Shaping a nanobody against a response regulator

A phenylalanine sits on one helix of this target, among leucines and close to a loop bearing a lysine, an aspartate and an arginine. The protein is a response regulator transcription factor from an Actinomycetes bacterium, possibly just one domain of it, and the binder is a nanobody. All structures and binding effects here are predicted by computation; none has been measured.

Target: MADLTPVNVLIAEDHPLFAESVEALLSSEKKIRVIGRAENGEEAARLASDLRPDVVLMDISMPVLDGFEAARQIREALPDTCILFLTGSNSPADLEQADAAGASGYVTKDRIATELVDAIFDAASC

Starting nanobody: DVQLVESGGGLVQPGGSLRLSCAASESIFKDYSMAWYRQGPGEQRELVAVILDIGIAVYADSVKGRFTISRDNAKNMVYLLMSNLRPEDTAVYYCNRLEREPWGQGTQVTVSS

Predicted complex (target, then binder):
């Protein structure tokens, strides 16, 4: 990743306080720019097409269109956009579905402050 | 397995204050972001405040300026200091690792004259 160009991030999370927490965390990172927020999987796919982020932070449990299906649609339409899942669970079933959806990784919601920034940079190299 | 025990609830008059405590059973508490939720009568559980493991705190609009979330990683404790309490703050309050099972039993806060 080039030091002069920030990683553009779209947040797809239906819970506004958690989305605000993620934005607050990322606002201190000069090399990351949050360029939009989606509240469901269908909106995430639409905004990804419009905004063409480098990384989508995707909650797997969203209304309308779940995060796994939204990720598949985004990866098909935008192969340069990388997916990083946010999850409340690290079950083996969720990990398999994340891989099947073409994800570059995942982070549990309770570890975002420790892991998210590094995971975004790692995912941006997909 | 991390067990979470909430305490510090009680009956308080409007305008009063309470400090809720959340004790964790394991020493790796410092690596986790934590939150307080509340559930009023007949309502869904709602997120009230989040504290990241690096100390950044975020609050629901309904409690900004009145509630303060904090953590003491050496003691494996998270706190919610509630000030200027109102009847609409009446709820069972839960701490959690951001939607991770299992949930604790919570602690009842009742604001009544």
């Amino acid at each position: 990743m080039a030091d002069l160009t920030p990683v553009n991030v779209l947040i797809a999370e239906d819970h506004p306080l958690f989305a605000e927490s993620v934005e607050a965390l990322l606002s201190s990172e000069k090399k990351i720019r949050v360029i939009g927020r989606a509240e469901n999987g269908e909106e995430a796919a639409r905004l990804a097409s419009d905004l063409r982020p480098d990384v989508v932070l995707m909650d797997i449990s969203m209304p309308v269109l779940d995060g796994f299906e939204a990720a598949r649609q985004i990866r098909e339409a935008l192969p340069d956009t990388c997916i990083l899942f946010l999850t409340g669970s690290n079950s083996p079933a969720d990990l398999e579905q994340a891989d099947a959806a073409g994800a570059s990784g995942y982070v549990t919601k309770d570890r975002i402050a420790t892991e998210l920034v590094d995971a975004i940079f790692d995912a941006a190299s997909c | 397995d991390v067990q979470l025990v909430e305490s510090g609830g009680g009956l308080v008059q409007p305008g009063g204050s309470l400090r809720l405590s959340c004790a964790a059973s394991e020493s790796i508490f410092k690596d986790y972001s934590m939150a307080w939720y509340r559930q009023g009568p007949g309502e869904q559980r709602e997120l009230v405040a989040v504290i990241l493991d690096i100390g950044i705190a975020v609050y629901a609009d309904s409690v900004k300026g009145r509630f303060t979330i904090s953590r003491d990683n050496a003691k494996n404790m998270v706190y919610l200091l509630m000030s200027n309490l109102r009847p609409e703050d009446t709820a069972v309050y839960y701490c959690n690792r951001l939607e991770r099972e299992p949930w604790g039993q919570g602690t009842q806060v009742t604001v009544s004259s």

Numbering runs sequentially along each chain. Each variant is made from the working design, the best so far, and compared with it. The starting nanobody has no reliably modelled position on the target, so its residues have no known partners.

What happens when L98D puts a negative charge in place of a CDR3 leucine? The change is predicted to be deleterious. The nanobody still finds no dependable pose, so no contact explains the loss.

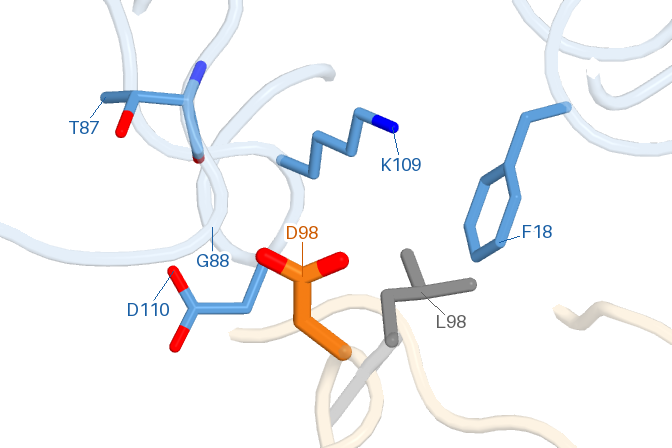
L98D near target Phe18, Lys109 and Asp110, with the old side chain in gray, the new in orange and target residues in blue. Dashes in these pictures mark polar contacts in a single prediction; only those that persist from model to model count as bonds in the text.

How does the opposite kind of exchange fare, with D53Y trading a CDR2 charge for an aromatic ring? It is expected to hurt. The placement stays uncertain, and the reason with it.

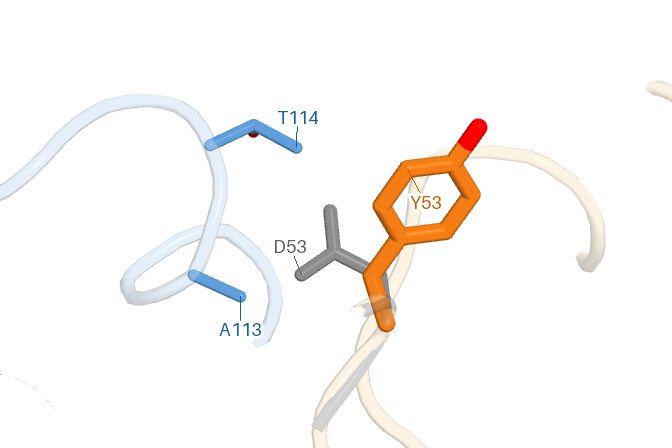
D53Y near target Ala113 and Thr114.

What about Y32H+L52F, which shrinks a ring in CDR1 and introduces one in CDR2? Together they are predicted to diminish binding. With no settled pose, neither can be singled out.

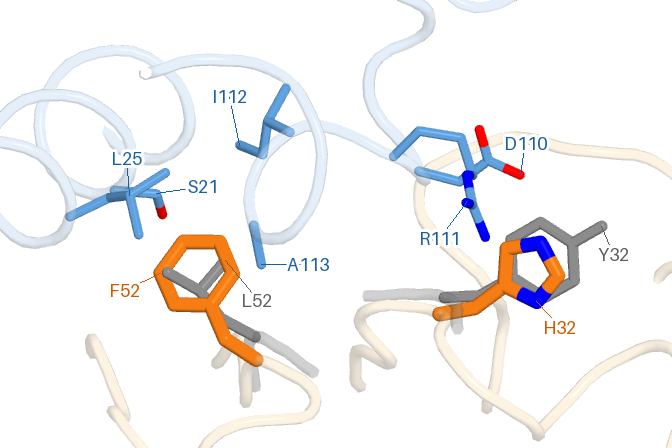
Y32H+L52F near target Ser21, Leu25, Asp110 and Ile112.

Does it matter if R97H replaces a long, positive CDR3 side chain with a shorter, mostly uncharged one? The prediction is deleterious. Charge or reach could be involved, but no trustworthy contacts tell us which.

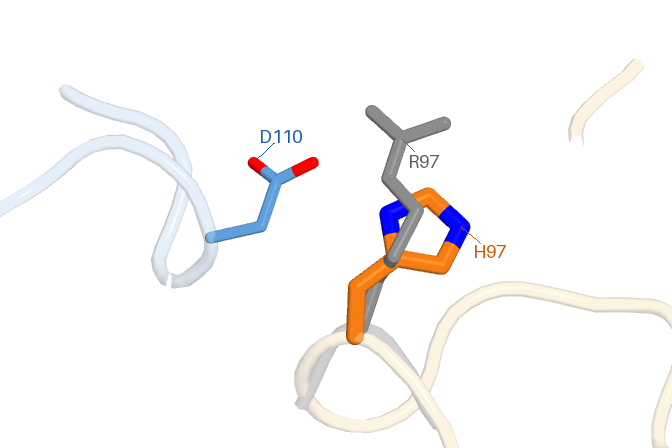
R97H near target Asp110.

What follows from Y32F+V58F, removing a hydroxyl in CDR1 and enlarging a hydrophobic residue in CDR2? The pair is predicted to be neutral. The binding mode remains undefined, and the starting design stays in place.

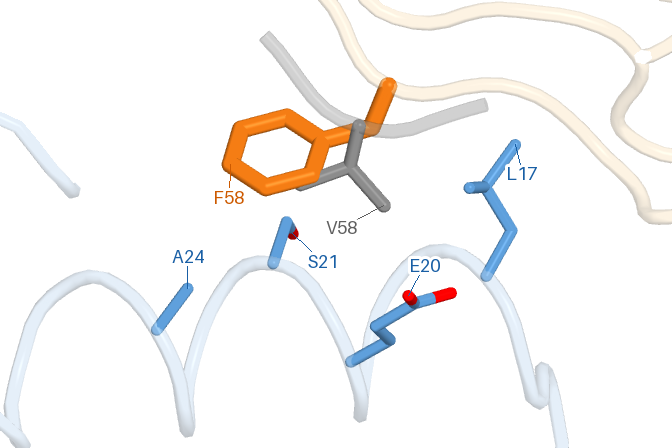
V58F near target Leu17, Glu20, Ser21 and Ala24.

Suppose Y32N+L52I exchanges the CDR1 tyrosine for a small amide and moves the branch of the CDR2 leucine toward the backbone? This is expected to hurt, though the pose is too uncertain to say why.

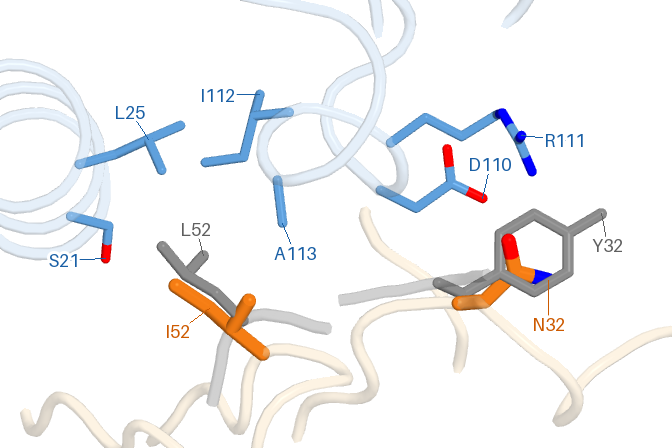
Y32N+L52I near target Ser21, Leu25, Asp110 and Ile112.

What does Y59W+R97M do, with a larger ring in CDR2 and an uncharged chain in CDR3? It is predicted to diminish binding, again without a credible pose. Both variants lacking the binder's Arg97 do worse, a hint that it is useful, although the tryptophan clouds this case.

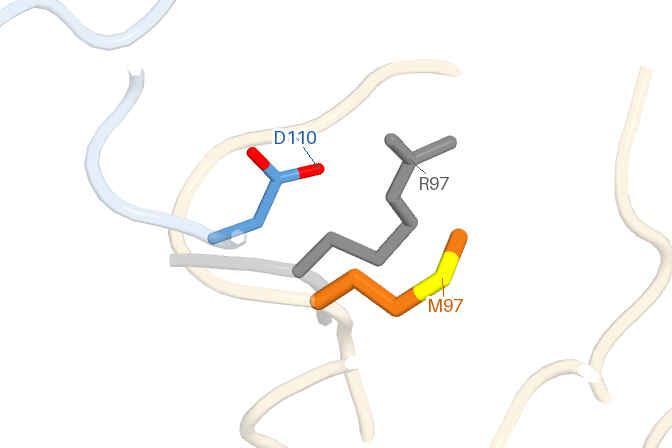
R97M near target Asp110.

And if L52D+D53Y shifts the CDR2 negative charge back one place and sets a ring beside it? A deleterious effect is predicted. No clear interface appears, and since D53Y also loses alone, the part played by L52D is unknown.

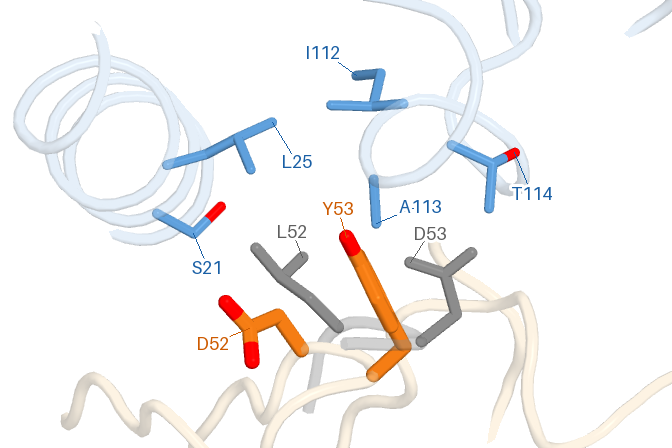
L52D+D53Y near target Leu25, Ile112, Ala113 and Thr114.

How about Y32N+S33Y, which effectively moves the CDR1 tyrosine one step along? The move is expected to hurt. Its placement is also unreliable, leaving the result unexplained and the starting design unchanged.

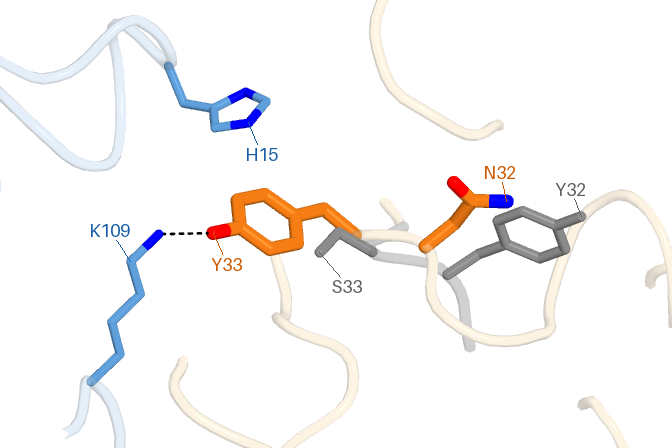
Y32N+S33Y near target His15 and Lys109, with the old binder laid onto the new pose.

What comes of V50L+L98V, lengthening a hydrophobic side chain in CDR2 and shortening one in CDR3? The pair is predicted to boost binding and becomes the working design. A well-defined pose now emerges: the binder's Leu50 grazes target Phe18 and Ser21, while its Val98 rests against target Phe18 and Lys109. The two may fit around the phenylalanine better, though their separate contributions are unknown.

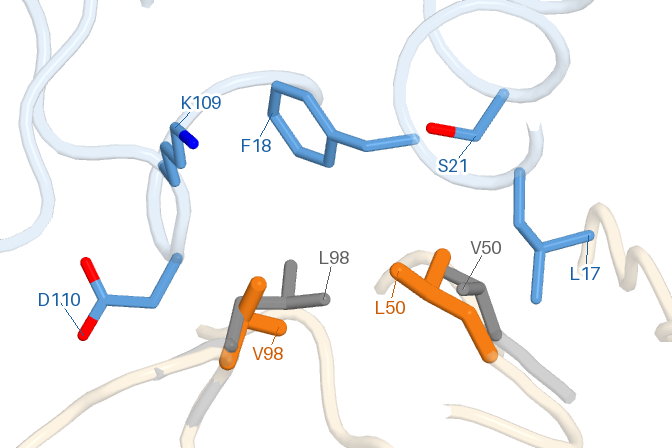
V50L+L98V near target Leu17, Phe18, Ser21, Lys109 and Asp110.

The binder's Ser33 lies against target Asp110, their backbones hydrogen-bonded, and its Leu50 brushes Phe18 and Ser21. What if S33K+L50D makes both charged? The variant is predicted to be strongly deleterious, and the defined pose disappears. A lysine might seem a natural partner for Asp110, but there may be no room for it, and an aspartate beside Phe18 would probably be costly to bury.

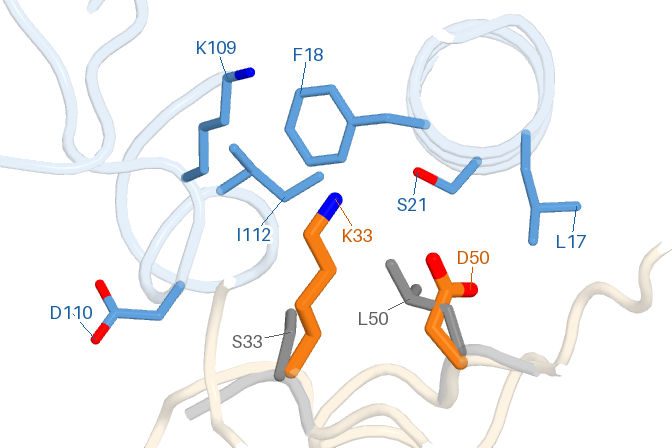
S33K+L50D near target Phe18, Ser21 and Asp110, with the variant laid onto the earlier design's pose.

In CDR2, Ile54 makes only glancing contact with target Leu25. What happens when I54G removes its side chain? This is expected to help, and the change is kept. The glycine merely skims target Ala113, but the binder's Leu52 gains packing against target Ser21. Less bulk or a more flexible backbone may let the loop settle closer.

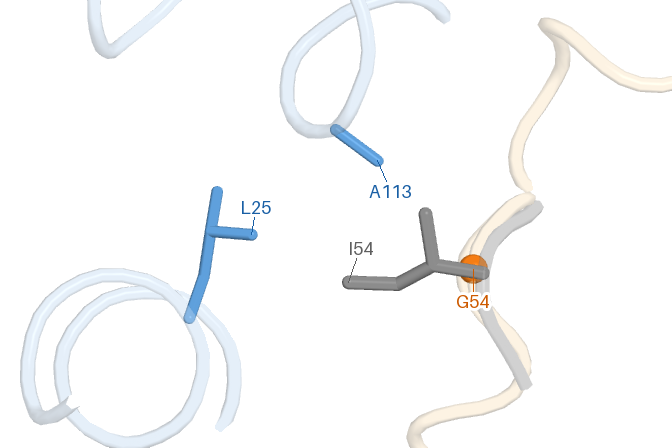
I54G near target Leu25 and Ala113.

The binder's Val58 leans on target Leu17, Glu20 and Ser21. What does a small polar residue do there, as in V58S? The predicted effect is neutral, so valine stays. Serine still meets Leu17 and hydrogen-bonds to Ser21. Elsewhere, binder Ser33 bonds to the backbone of target Lys109 and binder Asp53 reaches target Arg111, while binder Leu52 and Ile56 lose target Ile112 and Ala24, respectively. The gains and losses seem to cancel.

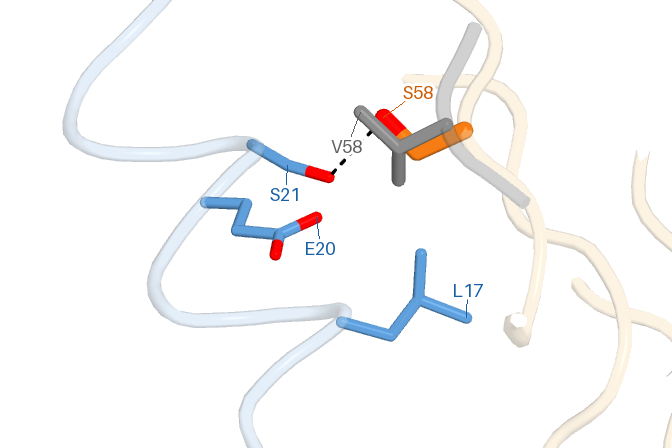
V58S near target Leu17, Glu20 and Ser21.

What about L50S+V58P, altering both the leucine now resting on target Phe18 and that valine against Leu17, Glu20 and Ser21? Binding is predicted to diminish sharply, and no reliable pose survives. Serine would offer Phe18 little hydrophobic cover, and proline may distort the nanobody's backbone. Either could be responsible.

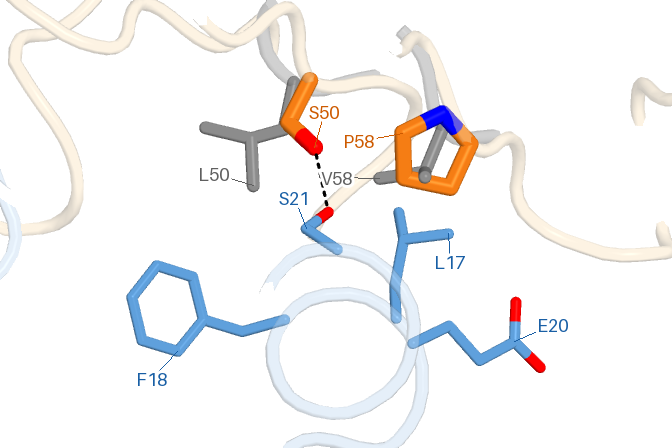
L50S+V58P near target Leu17, Phe18, Glu20 and Ser21.

Binder Ser33 holds its backbone bond to target Asp110, and binder Glu99 in CDR3 forms a salt bridge with target Lys109. How does S33A+E99Y fare? It is predicted to be beneficial and is carried forward. Alanine preserves the packing and backbone bond with Asp110, while tyrosine lies against both Phe18 and Lys109. The glutamate's salt bridge goes, as does one between binder Arg97 and Asp110. Aromatic packing plausibly outweighs these losses, although alanine may contribute too.

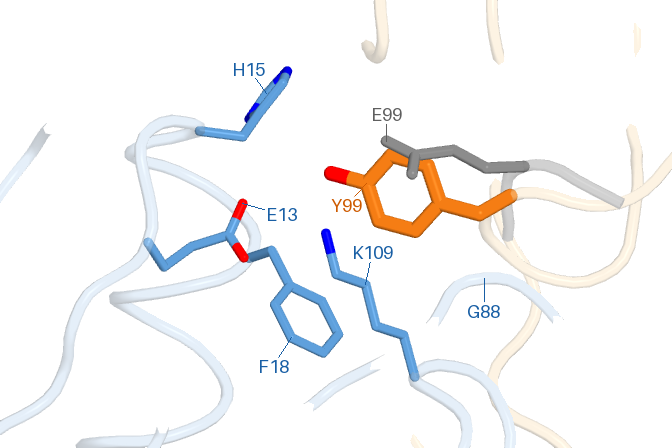
E99Y near target His15, Phe18, Gly88 and Lys109.

In CDR1, Asp31 lightly touches target Asp110, Arg111 and Thr114, while Gly54 in CDR2 has no consistent partner. What results from D31N+G54L? The pair is expected to hurt, even though Asn31 hydrogen-bonds through its backbone to Thr114 and Leu54 packs against target Ala113. The new contacts do not explain the loss. Bulk at position 54 may hinder the loop, as the earlier isoleucine suggests, but removing a negative charge near Arg111 could also matter.

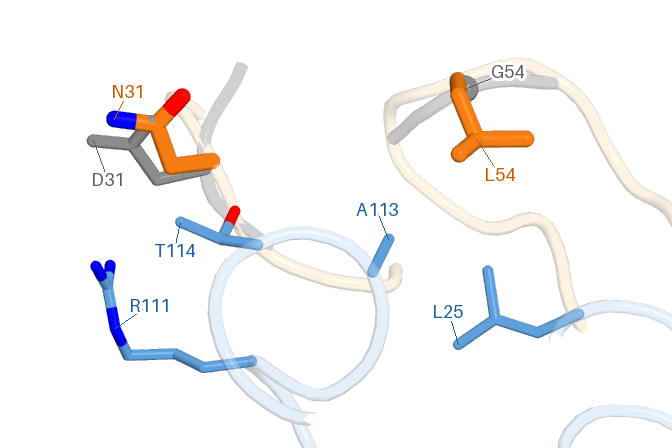
D31N+G54L near target Leu25, Arg111, Ala113 and Thr114.

Binder Tyr32 sits against target Asp110 and Arg111, and binder Tyr99 against Phe18 and Lys109. What if Y32F+Y99D replaces both? A large loss of binding is predicted. Phe32 retains only Arg111, and Asp99 forms a salt bridge with Lys109 but leaves Phe18. The binder's Arg97 regains its bridge to Asp110, yet its Val98 and Arg100 stop packing there, and its Lys64 loses a bridge to target Glu20. As with glutamate, an acid at 99 seems a poor substitute for the ring, though Y32F may share the blame.

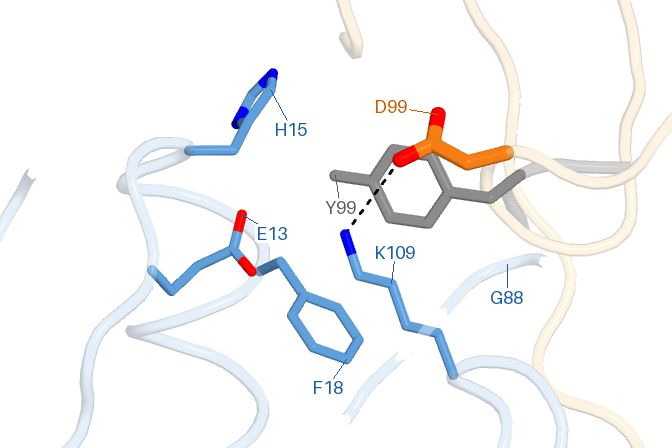
Y99D near target His15, Phe18, Gly88 and Lys109.

How do the modest changes of Y32F+L52I play out, given that Tyr32 touches target Asp110 and Arg111, and Leu52 spans target Ser21, Leu25, Ile112 and Ala113? They are expected to hurt badly. Phe32 keeps both partners and binder Arg97 recovers its bridge to Asp110, but Ile52 reaches only Ile112. Branching next to the backbone probably suits this hollow poorly. Still, the missing hydroxyl is common to both heavy losses with Y32F, so it cannot be cleared, despite the neutral result before a pose emerged.

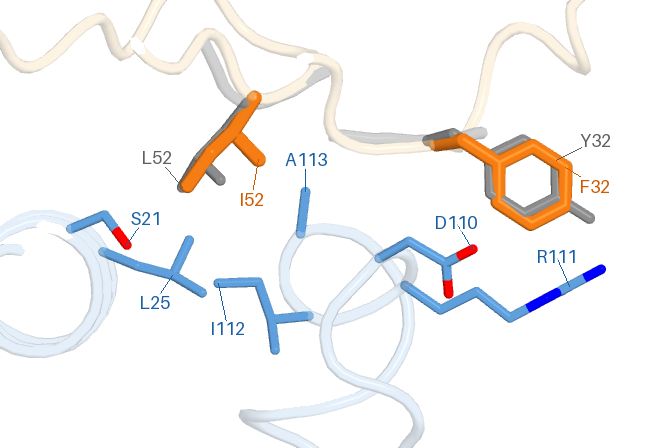
Y32F+L52I near target Ser21, Leu25, Asp110, Arg111, Ile112 and Ala113.

Arg100 in CDR3 packs against target Asp110 and forms a salt bridge with it. What happens when R100Q removes the charge? The change is predicted to boost binding and is kept. Glutamine stays against Asp110 and adds a hydrogen bond to the backbone of target Gly88, while binder Arg97 takes up the salt bridge. The two arginines may have been competing for one aspartate.

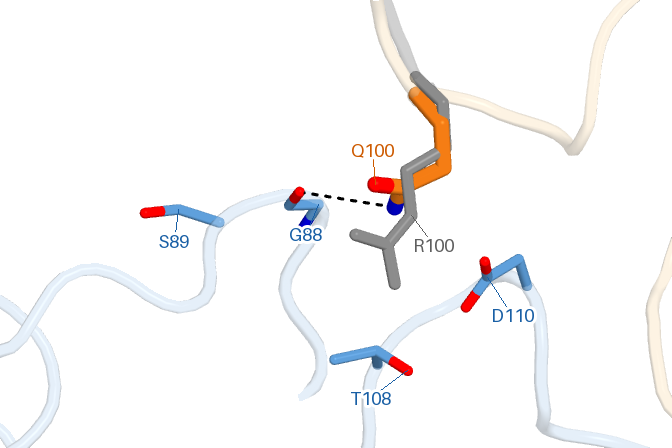
R100Q near target Gly88, Ser89, Thr108 and Asp110.

That variant is the best overall. It carries S33A+V50L+I54G+L98V+E99Y+R100Q, has a confidently modelled interface, and is predicted to bind far better than the start.

Final nanobody: DVQLVESGGGLVQPGGSLRLSCAASESIFKDYAMAWYRQGPGEQRELVALILDGGIAVYADSVKGRFTISRDNAKNMVYLLMSNLRPEDTAVYYCNRVYQEPWGQGTQVTVSS

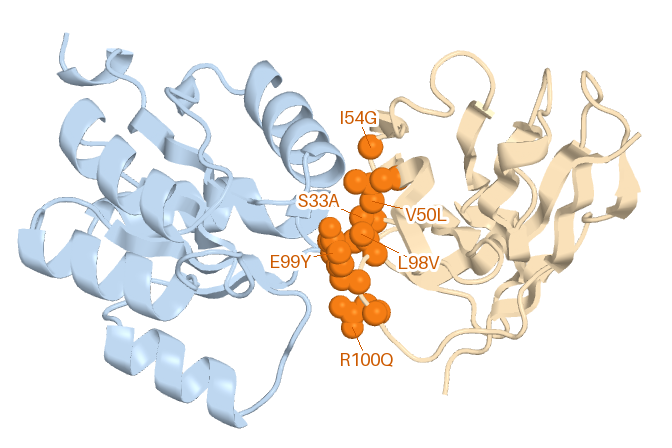
The final complex, with the target pale blue, the binder pale orange and side chains that differ from the start as orange spheres.

What, then, does this target want? On its helical surface, the predictions favor hydrophobic side chains of the right shape. Binder Leu50 and Tyr99 cover target Phe18, with the tyrosine also lying along Lys109. Binder Leu52 meets Leu25 and Ile112, Ile56 meets Ala24 and Leu25, and framework Leu47 meets His15 and Leu17. Position 58, over Leu17, Glu20 and Ser21, accepts valine or serine, while glycine is favored at 54.

Around target Asp110, the predictions favor a small residue at binder position 33 making a backbone hydrogen bond, Tyr32 and Val98 packed alongside, and Arg97 as the salt-bridge partner. A neutral Gln100 reaches the backbone of target Gly88, and the backbone of binder Asp31 bonds to target Thr114.

The predictions discourage polar or charged residues at 50, acids at 98 or 99, and bulk at 33 or 54, along with isoleucine at 52, proline at 58 and loss of the Tyr32 hydroxyl. Most of these warnings come from paired changes and are correspondingly tentative. Here an extra salt bridge is no assurance of better predicted binding, and covering Phe18 appears to be worth more.